The target is a cytochrome c domain-containing protein from Acidobacteriaceae.

Target sequence: MDEVKHRNRKTIVLHPMYALLAASILLPGCRSSPPLTPRQALGQHLYNVRCEHCHGENDLALKPAPPDIRGVLVRAKLPDGEPATDLEVRRIVLSGKGKMPSFAGRFTEPQMQALLAYLHSDTD

Starting nanobody, numbered sequentially like the target: DVQLQESGGGLVQAGGSLRLSCAASGSVSLFLFSGWWRQAPGKEREFVARIISGGDIDLADSVKGRFTISIDSAENTLALQMNRLKPEDTAVYYCFAFDVGLYWGQGTQVTVSS

The two are predicted to dock like this:
Amino acid sequence: MDEVKHRNRKTIVLHPMYALLAASILLPGCRSSPPLTPRQALGQHLYNVRCEHCHGENDLALKPAPPDIRGVLVRAKLPDGEPATDLEVRRIVLSGKGKMPSFAGRFTEPQMQALLAYLHSDTD
Amino acid sequence: DVQLQESGGGLVQAGGSLRLSCAASGSVSLFLFSGWWRQAPGKEREFVARIISGGDIDLADSVKGRFTISIDSAENTLALQMNRLKPEDTAVYYCFAFDVGLYWGQGTQVTVSS
């Protein structure tokens, strides 16, 4: 049994039931992240292949586990307390830090920019 | 792609020694990480030893003082010297390497009888 209900216009009188409908209109908890740009998508791929083995899945069983740094450039500080800036992330990647070896010579400049762009994206 | 091949596994009495080798198609001295994992029947794979670019070496607590990891640049191999072997060391031993991706060998069986 099909019921098609057309309500083009109605006088809006705030009724107690409007509180529930207004909450429904606000669509609670339904925010999706925008799609990655092509540069950010390349950066995500580079992160997944080159970084996530340690900084996500910890496939090498490092102790302590390296922090997940996805979206780190959205924040004010890196996990170690240094400023979360492109320059500081680039320095760590290219020079190494502690148990993280230097990745010098393993990123072209476009690849580094793509990685940095991905780290600026709001991901899970 | 990097190809890795383990050798040197076998059957040994408790208290004995074995030396595992891992041949690589790329230069082992250029890997960012390289090392050994093992998997006993019915257990999850566990970390054994690694060399980190720059010279740092990590060993699992269960093998410290018994196992030594090294690179033989002349033969282009990664080696694991295993001394004072225990039945608990029985497992398939896997060589691994990380450069810009993670690569694994096919494994070599080590069996330590009591």

All structures and effects on binding described here were computed, not measured.

The first candidate combined Leu32Trp in CDR1 with Asp58Glu in CDR2, which made the predicted interaction weaker than that of the starting design, the first incumbent. Trp32 kept leucine's contacts with target Pro101, Phe103 and Arg106 and added a hydrogen bond to the Ser102 backbone, while Glu58 preserved the salt bridge to target Lys99. However, binder Leu30 and Val100 lost their hold on Arg106. These losses may have outweighed the gains, and neither mutation was kept.

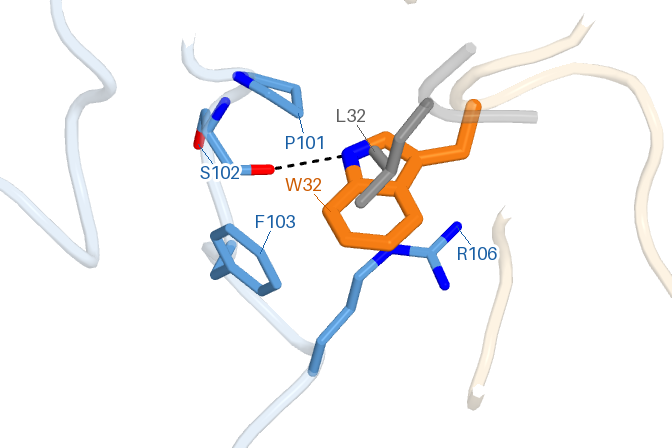
Leu32Trp beside Pro101, Ser102, Phe103 and Arg106, with the old side chain gray, the new one orange and target residues blue. Each close-up shows one of several predicted models, with close polar atoms joined by dashes; the discussion ignores those that don't recur across predictions.

With Phe33Asn engineered into CDR1, the target was predicted to find the binder a far looser partner. The phenylalanine had rested against target Leu60 and Pro101, and with asparagine no reliable complex emerged. A small polar amide was probably a poor substitute for a ring on this nonpolar surface.

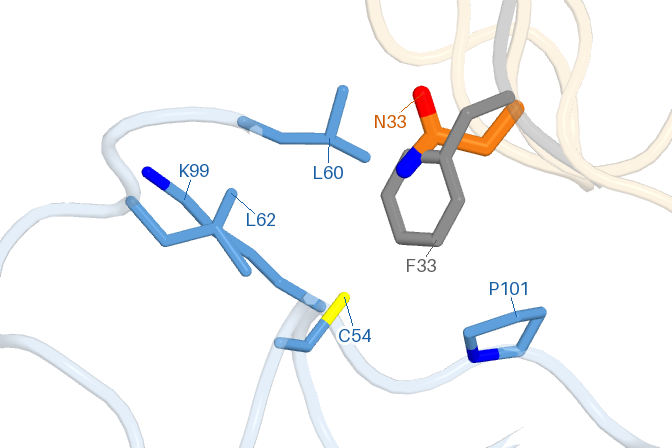
Phe33Asn with target Cys54, Leu60, Leu62, Lys99 and Pro101.

The computed effect of Arg50Tyr in CDR2 was neutral for binding. Tyrosine still lay against target Leu62 but gave up arginine's hydrogen bond to the Leu60 backbone. Elsewhere, contacts with target Arg106 were lost and polar ones with target Ser102 and Arg50 were gained, perhaps an even trade. The incumbent stayed.

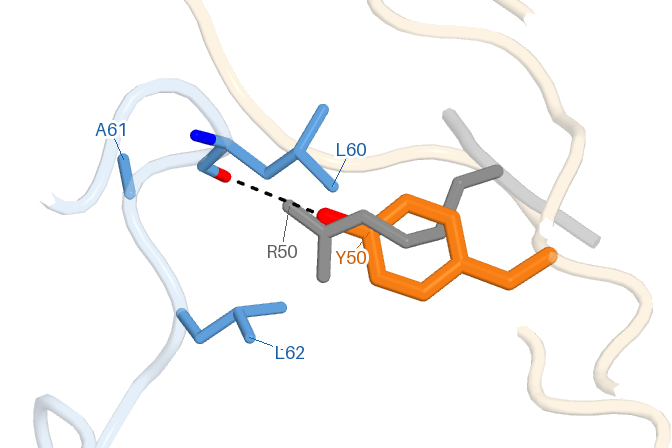
Arg50Tyr near target Leu60, Ala61 and Leu62.

Against the incumbent, the CDR3 variant Leu102His won on predicted affinity and took its place. Leucine had touched target His53, whereas histidine lay against Asp59, plausibly a better neighbor for a polar ring. Binder Ile52 also gained contact with target Pro101, and binder Phe98 moved from target Arg50 and Phe103 toward Leu60, so the benefit may not have been purely local.

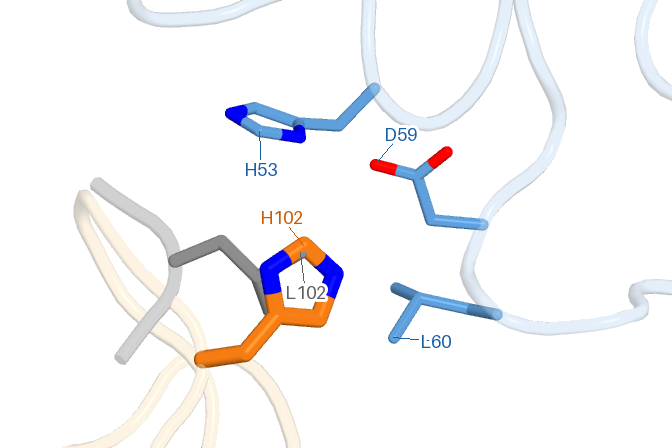
Leu102His with target His53, Asp59 and Leu60.

Ser53Arg in CDR2 and Phe98Leu in CDR3 together raised predicted affinity, and both were carried forward. Serine had only grazed target Pro101 and Ser102. Arginine hydrogen-bonded to the backbone of Ser102 and Ala104, and its own main chain paired with that of Ser102, although its charge sat near target Arg106. Leu98 merely brushed target Leu60, where phenylalanine had covered both Leu60 and His53. The new hydrogen bonds were an attractive explanation, but neither mutation was made alone.

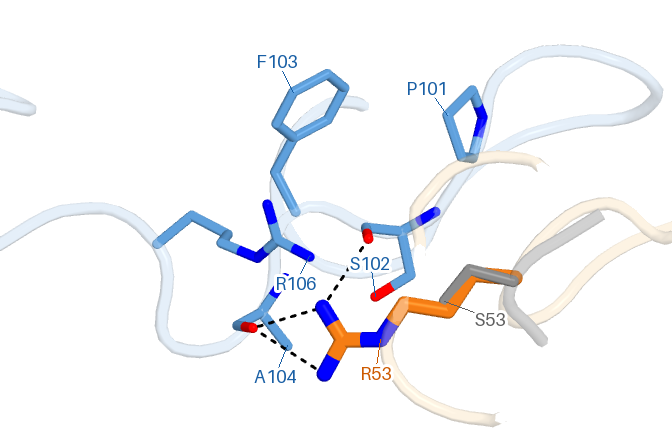
Ser53Arg along target residues Pro101 to Ala104, with Arg106.

The candidate carrying Ile52Leu and Asp99Gly was predicted to bind far worse, and the model could not place it with confidence. Ile52 had nestled against target Lys99 and Pro101, and Asp99 in CDR3 had formed a salt bridge with target Arg106. Glycine removed that charge and may have loosened the loop, though the reshaped side chain at 52 could also have contributed.

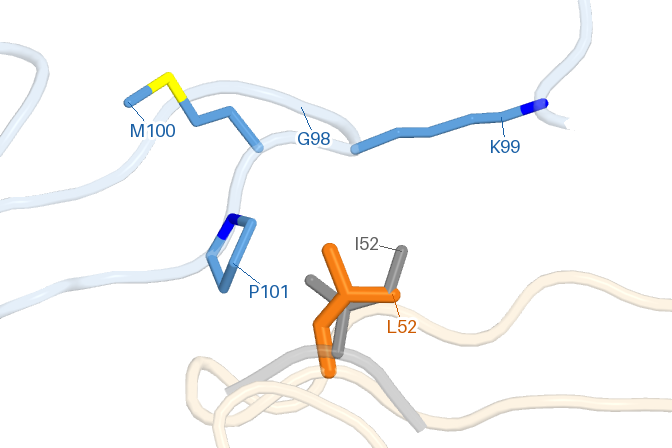
Ile52Leu, laid onto the earlier design's pose, with target Gly98, Lys99, Met100 and Pro101.

Relative to the incumbent, Phe33Ile with Asp56Tyr made the modelled interaction much weaker, leaving no dependable pose. Phe33 had by now spanned target Cys54, Leu60, Leu62 and Pro101, while Asp56 in CDR2 had touched target Gly98. Isoleucine may have been too small to replace the ring, but the bulky tyrosine left the cause uncertain.

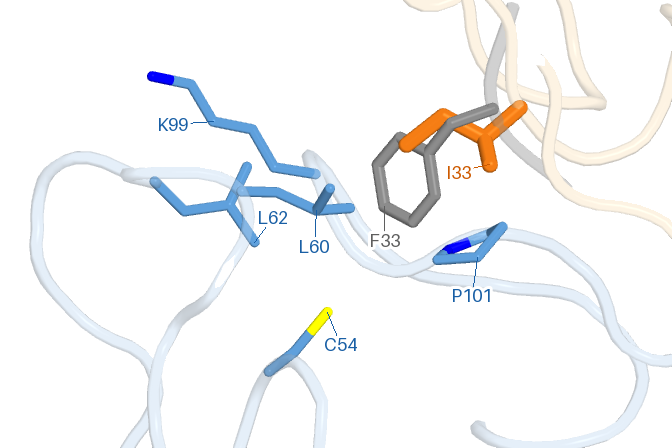
Phe33Ile, laid onto the earlier design's pose, with target Cys54, Leu60, Leu62 and Pro101.

Arg53Lys was expected to make the binder a much looser partner for the target. Arginine had bonded to the backbone of target Ser102 and Ala104, and the lysine variant had no credible docking arrangement. Since both residues are positive, charge alone appeared insufficient. Arginine's flat guanidinium group can donate hydrogen bonds over a wider span than lysine's single amine.

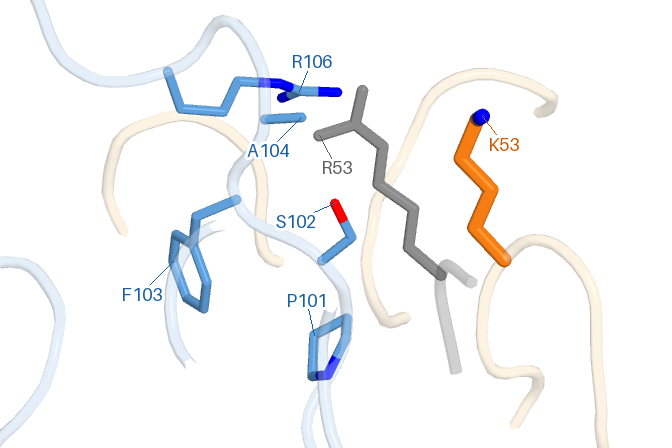
Arg53Lys beside target Ser102, Ala104 and Arg106.

Arg53Trp with Asp58Thr was computed to be strongly unfavorable for binding, and no trustworthy complex was found. Tryptophan has only one side-chain donor with which to replace arginine's bonds to the target backbone, and threonine cannot reproduce Asp58's salt bridge to target Lys99. Either loss might have been enough.

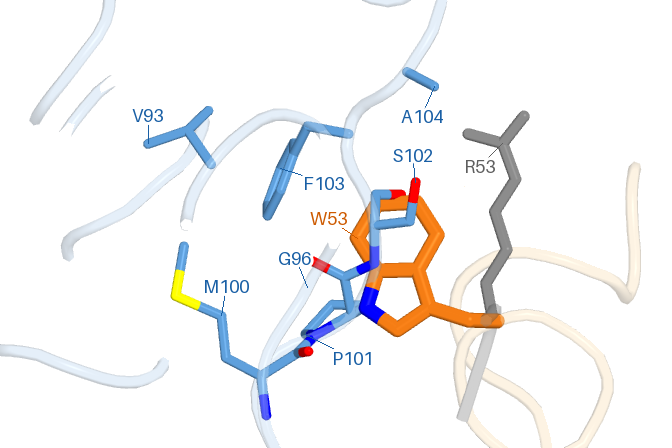
Arg53Trp, laid onto the earlier design's pose, near target Met100, Pro101, Ser102 and Ala104.

The Leu32Ile and Asp56Thr candidate lost heavily on predicted affinity, and its placement was uncertain. Leu32 had fitted against target Pro101, Phe103 and Arg106, and Asp56 against Gly98. Both replacements branch next to the backbone, which may have disturbed the fit of either loop.

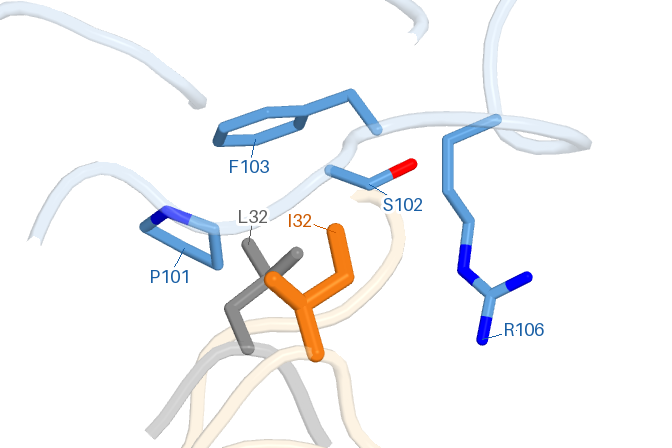
Leu32Ile with target Pro101, Ser102, Phe103 and Arg106.

With the incumbent as the baseline, Ile57Thr and His102Lys raised predicted affinity, and this candidate became the new incumbent. Position 57 in CDR2 made no lasting target contact as either residue. His102, which in the preceding incumbent lay against target His53, gave way to a lysine that formed a salt bridge with target Asp59, and binder Leu98 settled onto target Leu60. Charge pairing was a plausible cause, though an indirect effect of threonine could not be excluded.

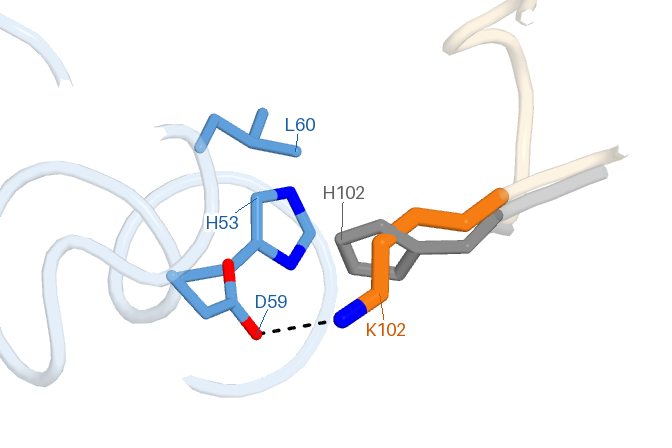
His102Lys with target His53, Asp59 and Leu60.

The CDR1 variant Leu30Ile was predicted to bind far worse. Leu30 had hydrogen-bonded to target Arg106 through its backbone, whereas Ile30 had no consistent contact. Binder Arg50 also came close to the like charge of target Lys99, although binder Asp99 gained a salt bridge with target Arg50. Isoleucine's branching may have shifted the loop, showing how a side chain could matter even where the backbone makes the contact.

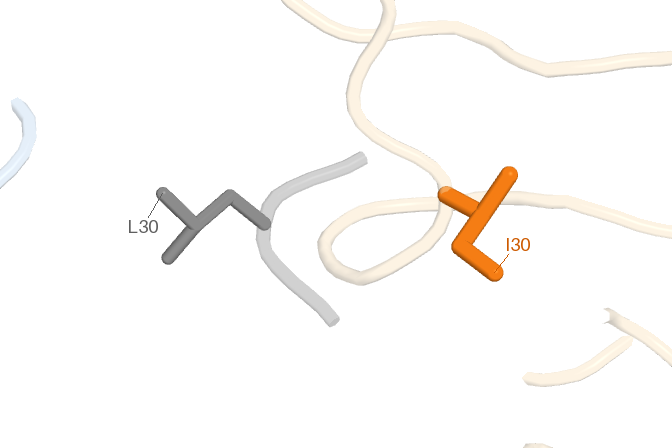
Leu30Ile, with the old binder laid onto the new pose and no target residue close enough to draw.

Val100Tyr in CDR3 made the predicted interaction neither stronger nor weaker, and it was not kept. Valine had only skimmed target Val49 and Arg106, while tyrosine lay against target Arg50 and Arg106. Aromatic rings often pair well with arginine, but here the extra contact brought no evident benefit.

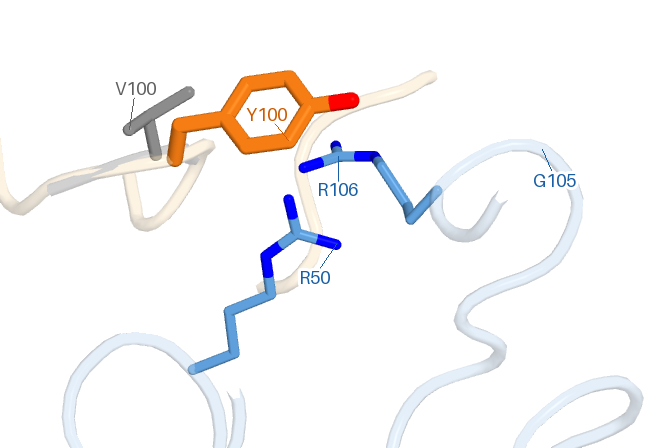
Val100Tyr with target Arg50, Gly105 and Arg106.

With Leu32Arg and Asp58Leu, the target was expected to find the binder a far looser partner, and no pose could be trusted. The first mutation put a positive charge where leucine had touched target Pro101, Phe103 and the positive Arg106. The second removed the acid that paired with target Lys99. Both were plausibly harmful, but their effects could not be separated.

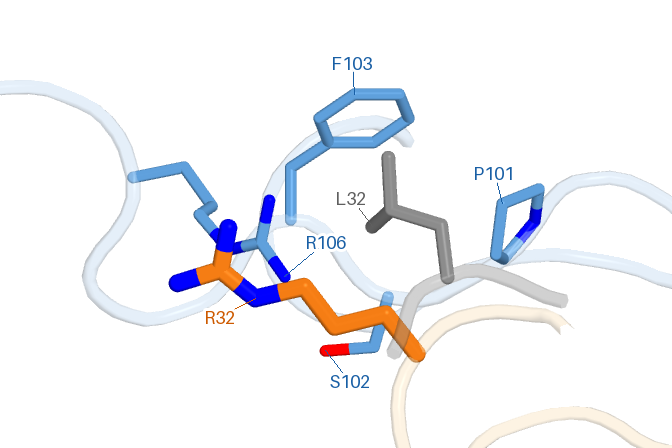
Leu32Arg, laid onto the earlier design's pose, with target Pro101, Phe103 and Arg106.

Leu30Tyr was computed to be neutral for binding, so the incumbent remained. Tyrosine retained the backbone hydrogen bond to target Arg106, added another bond and packing against that residue, and bonded to the target's Gly105 backbone. Together with the isoleucine result, this suggested that preserving the backbone contact mattered more than adding others.

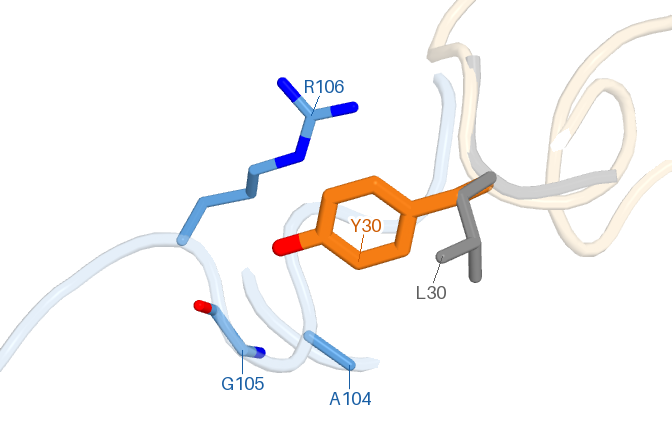
Leu30Tyr near target Ala104, Gly105 and Arg106.

Against the incumbent, Leu32Asp lost on predicted affinity by a wide margin. Aspartate formed salt bridges with target Arg50 and Arg106 but gave up leucine's packing on Pro101 and Phe103. Binder Arg53 also lost two of its bonds to the target backbone, and binder Phe33 slipped from target Leu62 toward Cys54. New charge pairs apparently could not make up for the lost nonpolar fit and the disruption around it.

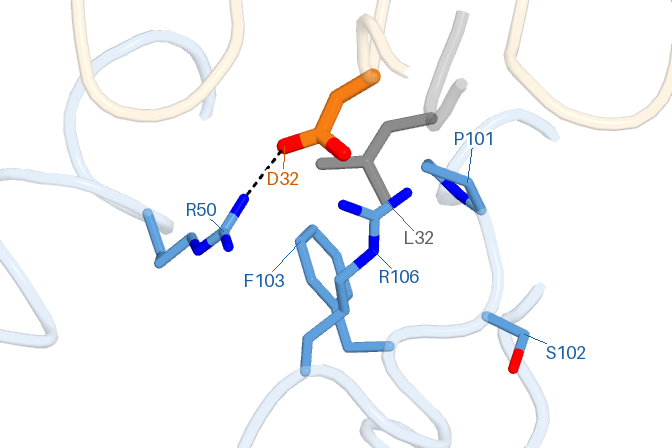
Leu32Asp with target Arg50, Pro101, Phe103 and Arg106.

Arg53Asn with Lys102Leu sharply lowered predicted affinity. The shorter asparagine touched target Pro101 and kept one hydrogen bond to the Ser102 backbone, but lost the main-chain pairing and the bond to Ala104. Leucine returned to target His53 and abandoned the salt bridge with Asp59. Polar contacts were lost at both sites, so neither mutation could be blamed alone.

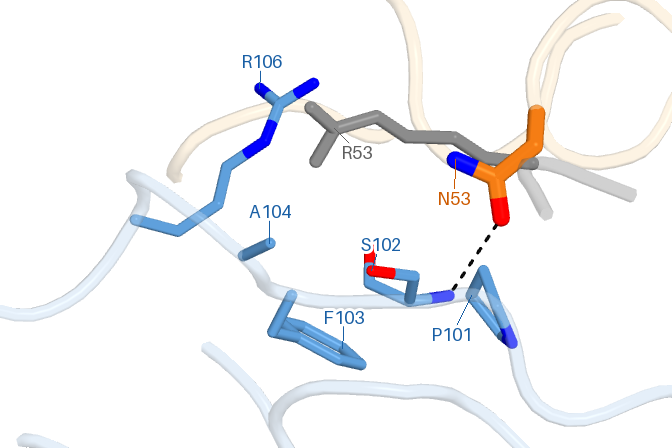
Arg53Asn beside target Pro101, Ser102, Ala104 and Arg106.

The best design overall was therefore the incumbent carrying Ser53Arg, Ile57Thr, Phe98Leu and Leu102Lys, the last reached by way of histidine. It had a confidently modelled interface and was predicted to bind far better than the starting nanobody.

Final sequence: DVQLQESGGGLVQAGGSLRLSCAASGSVSLFLFSGWWRQAPGKEREFVARIIRGGDTDLADSVKGRFTISIDSAENTLALQMNRLKPEDTAVYYCFALDVGKYWGQGTQVTVSS

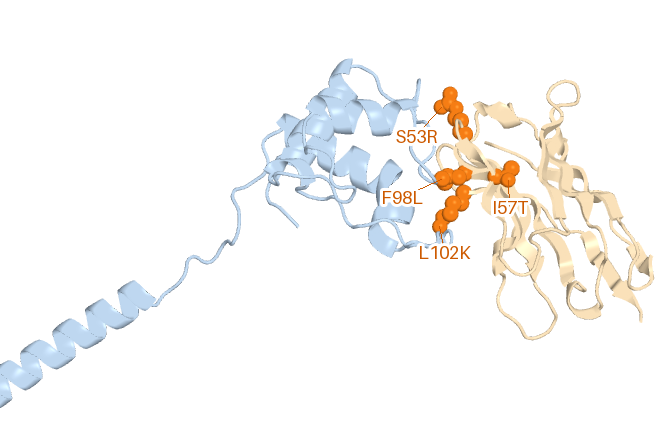
The final complex, with the target pale blue, the binder pale orange and side chains that differ from the start as orange spheres.

For this target, the predictions favored a nonpolar center surrounded by well-placed polar contacts. Binder Leu32, Phe33 and Ile52 gathered around target Pro101, while Phe33, Trp37, Phe96 and Leu98 covered target Leu60. Around them, the favored pattern was arginine at 53 for the backbone of target Ser102 and Ala104, acids at 58 and 99 for target Lys99 and Arg106, and lysine at 102 for target Asp59, although those three salt bridges were never tested in isolation. Position 30 favored residues that preserved its backbone bond to target Arg106.

Tyrosine was tolerated at binder positions 30, 50 and 100 without predicted gain. The changes to avoid were small polar or acidic residues at 32 and 33, isoleucine at 30, and replacement of Arg53, even by lysine.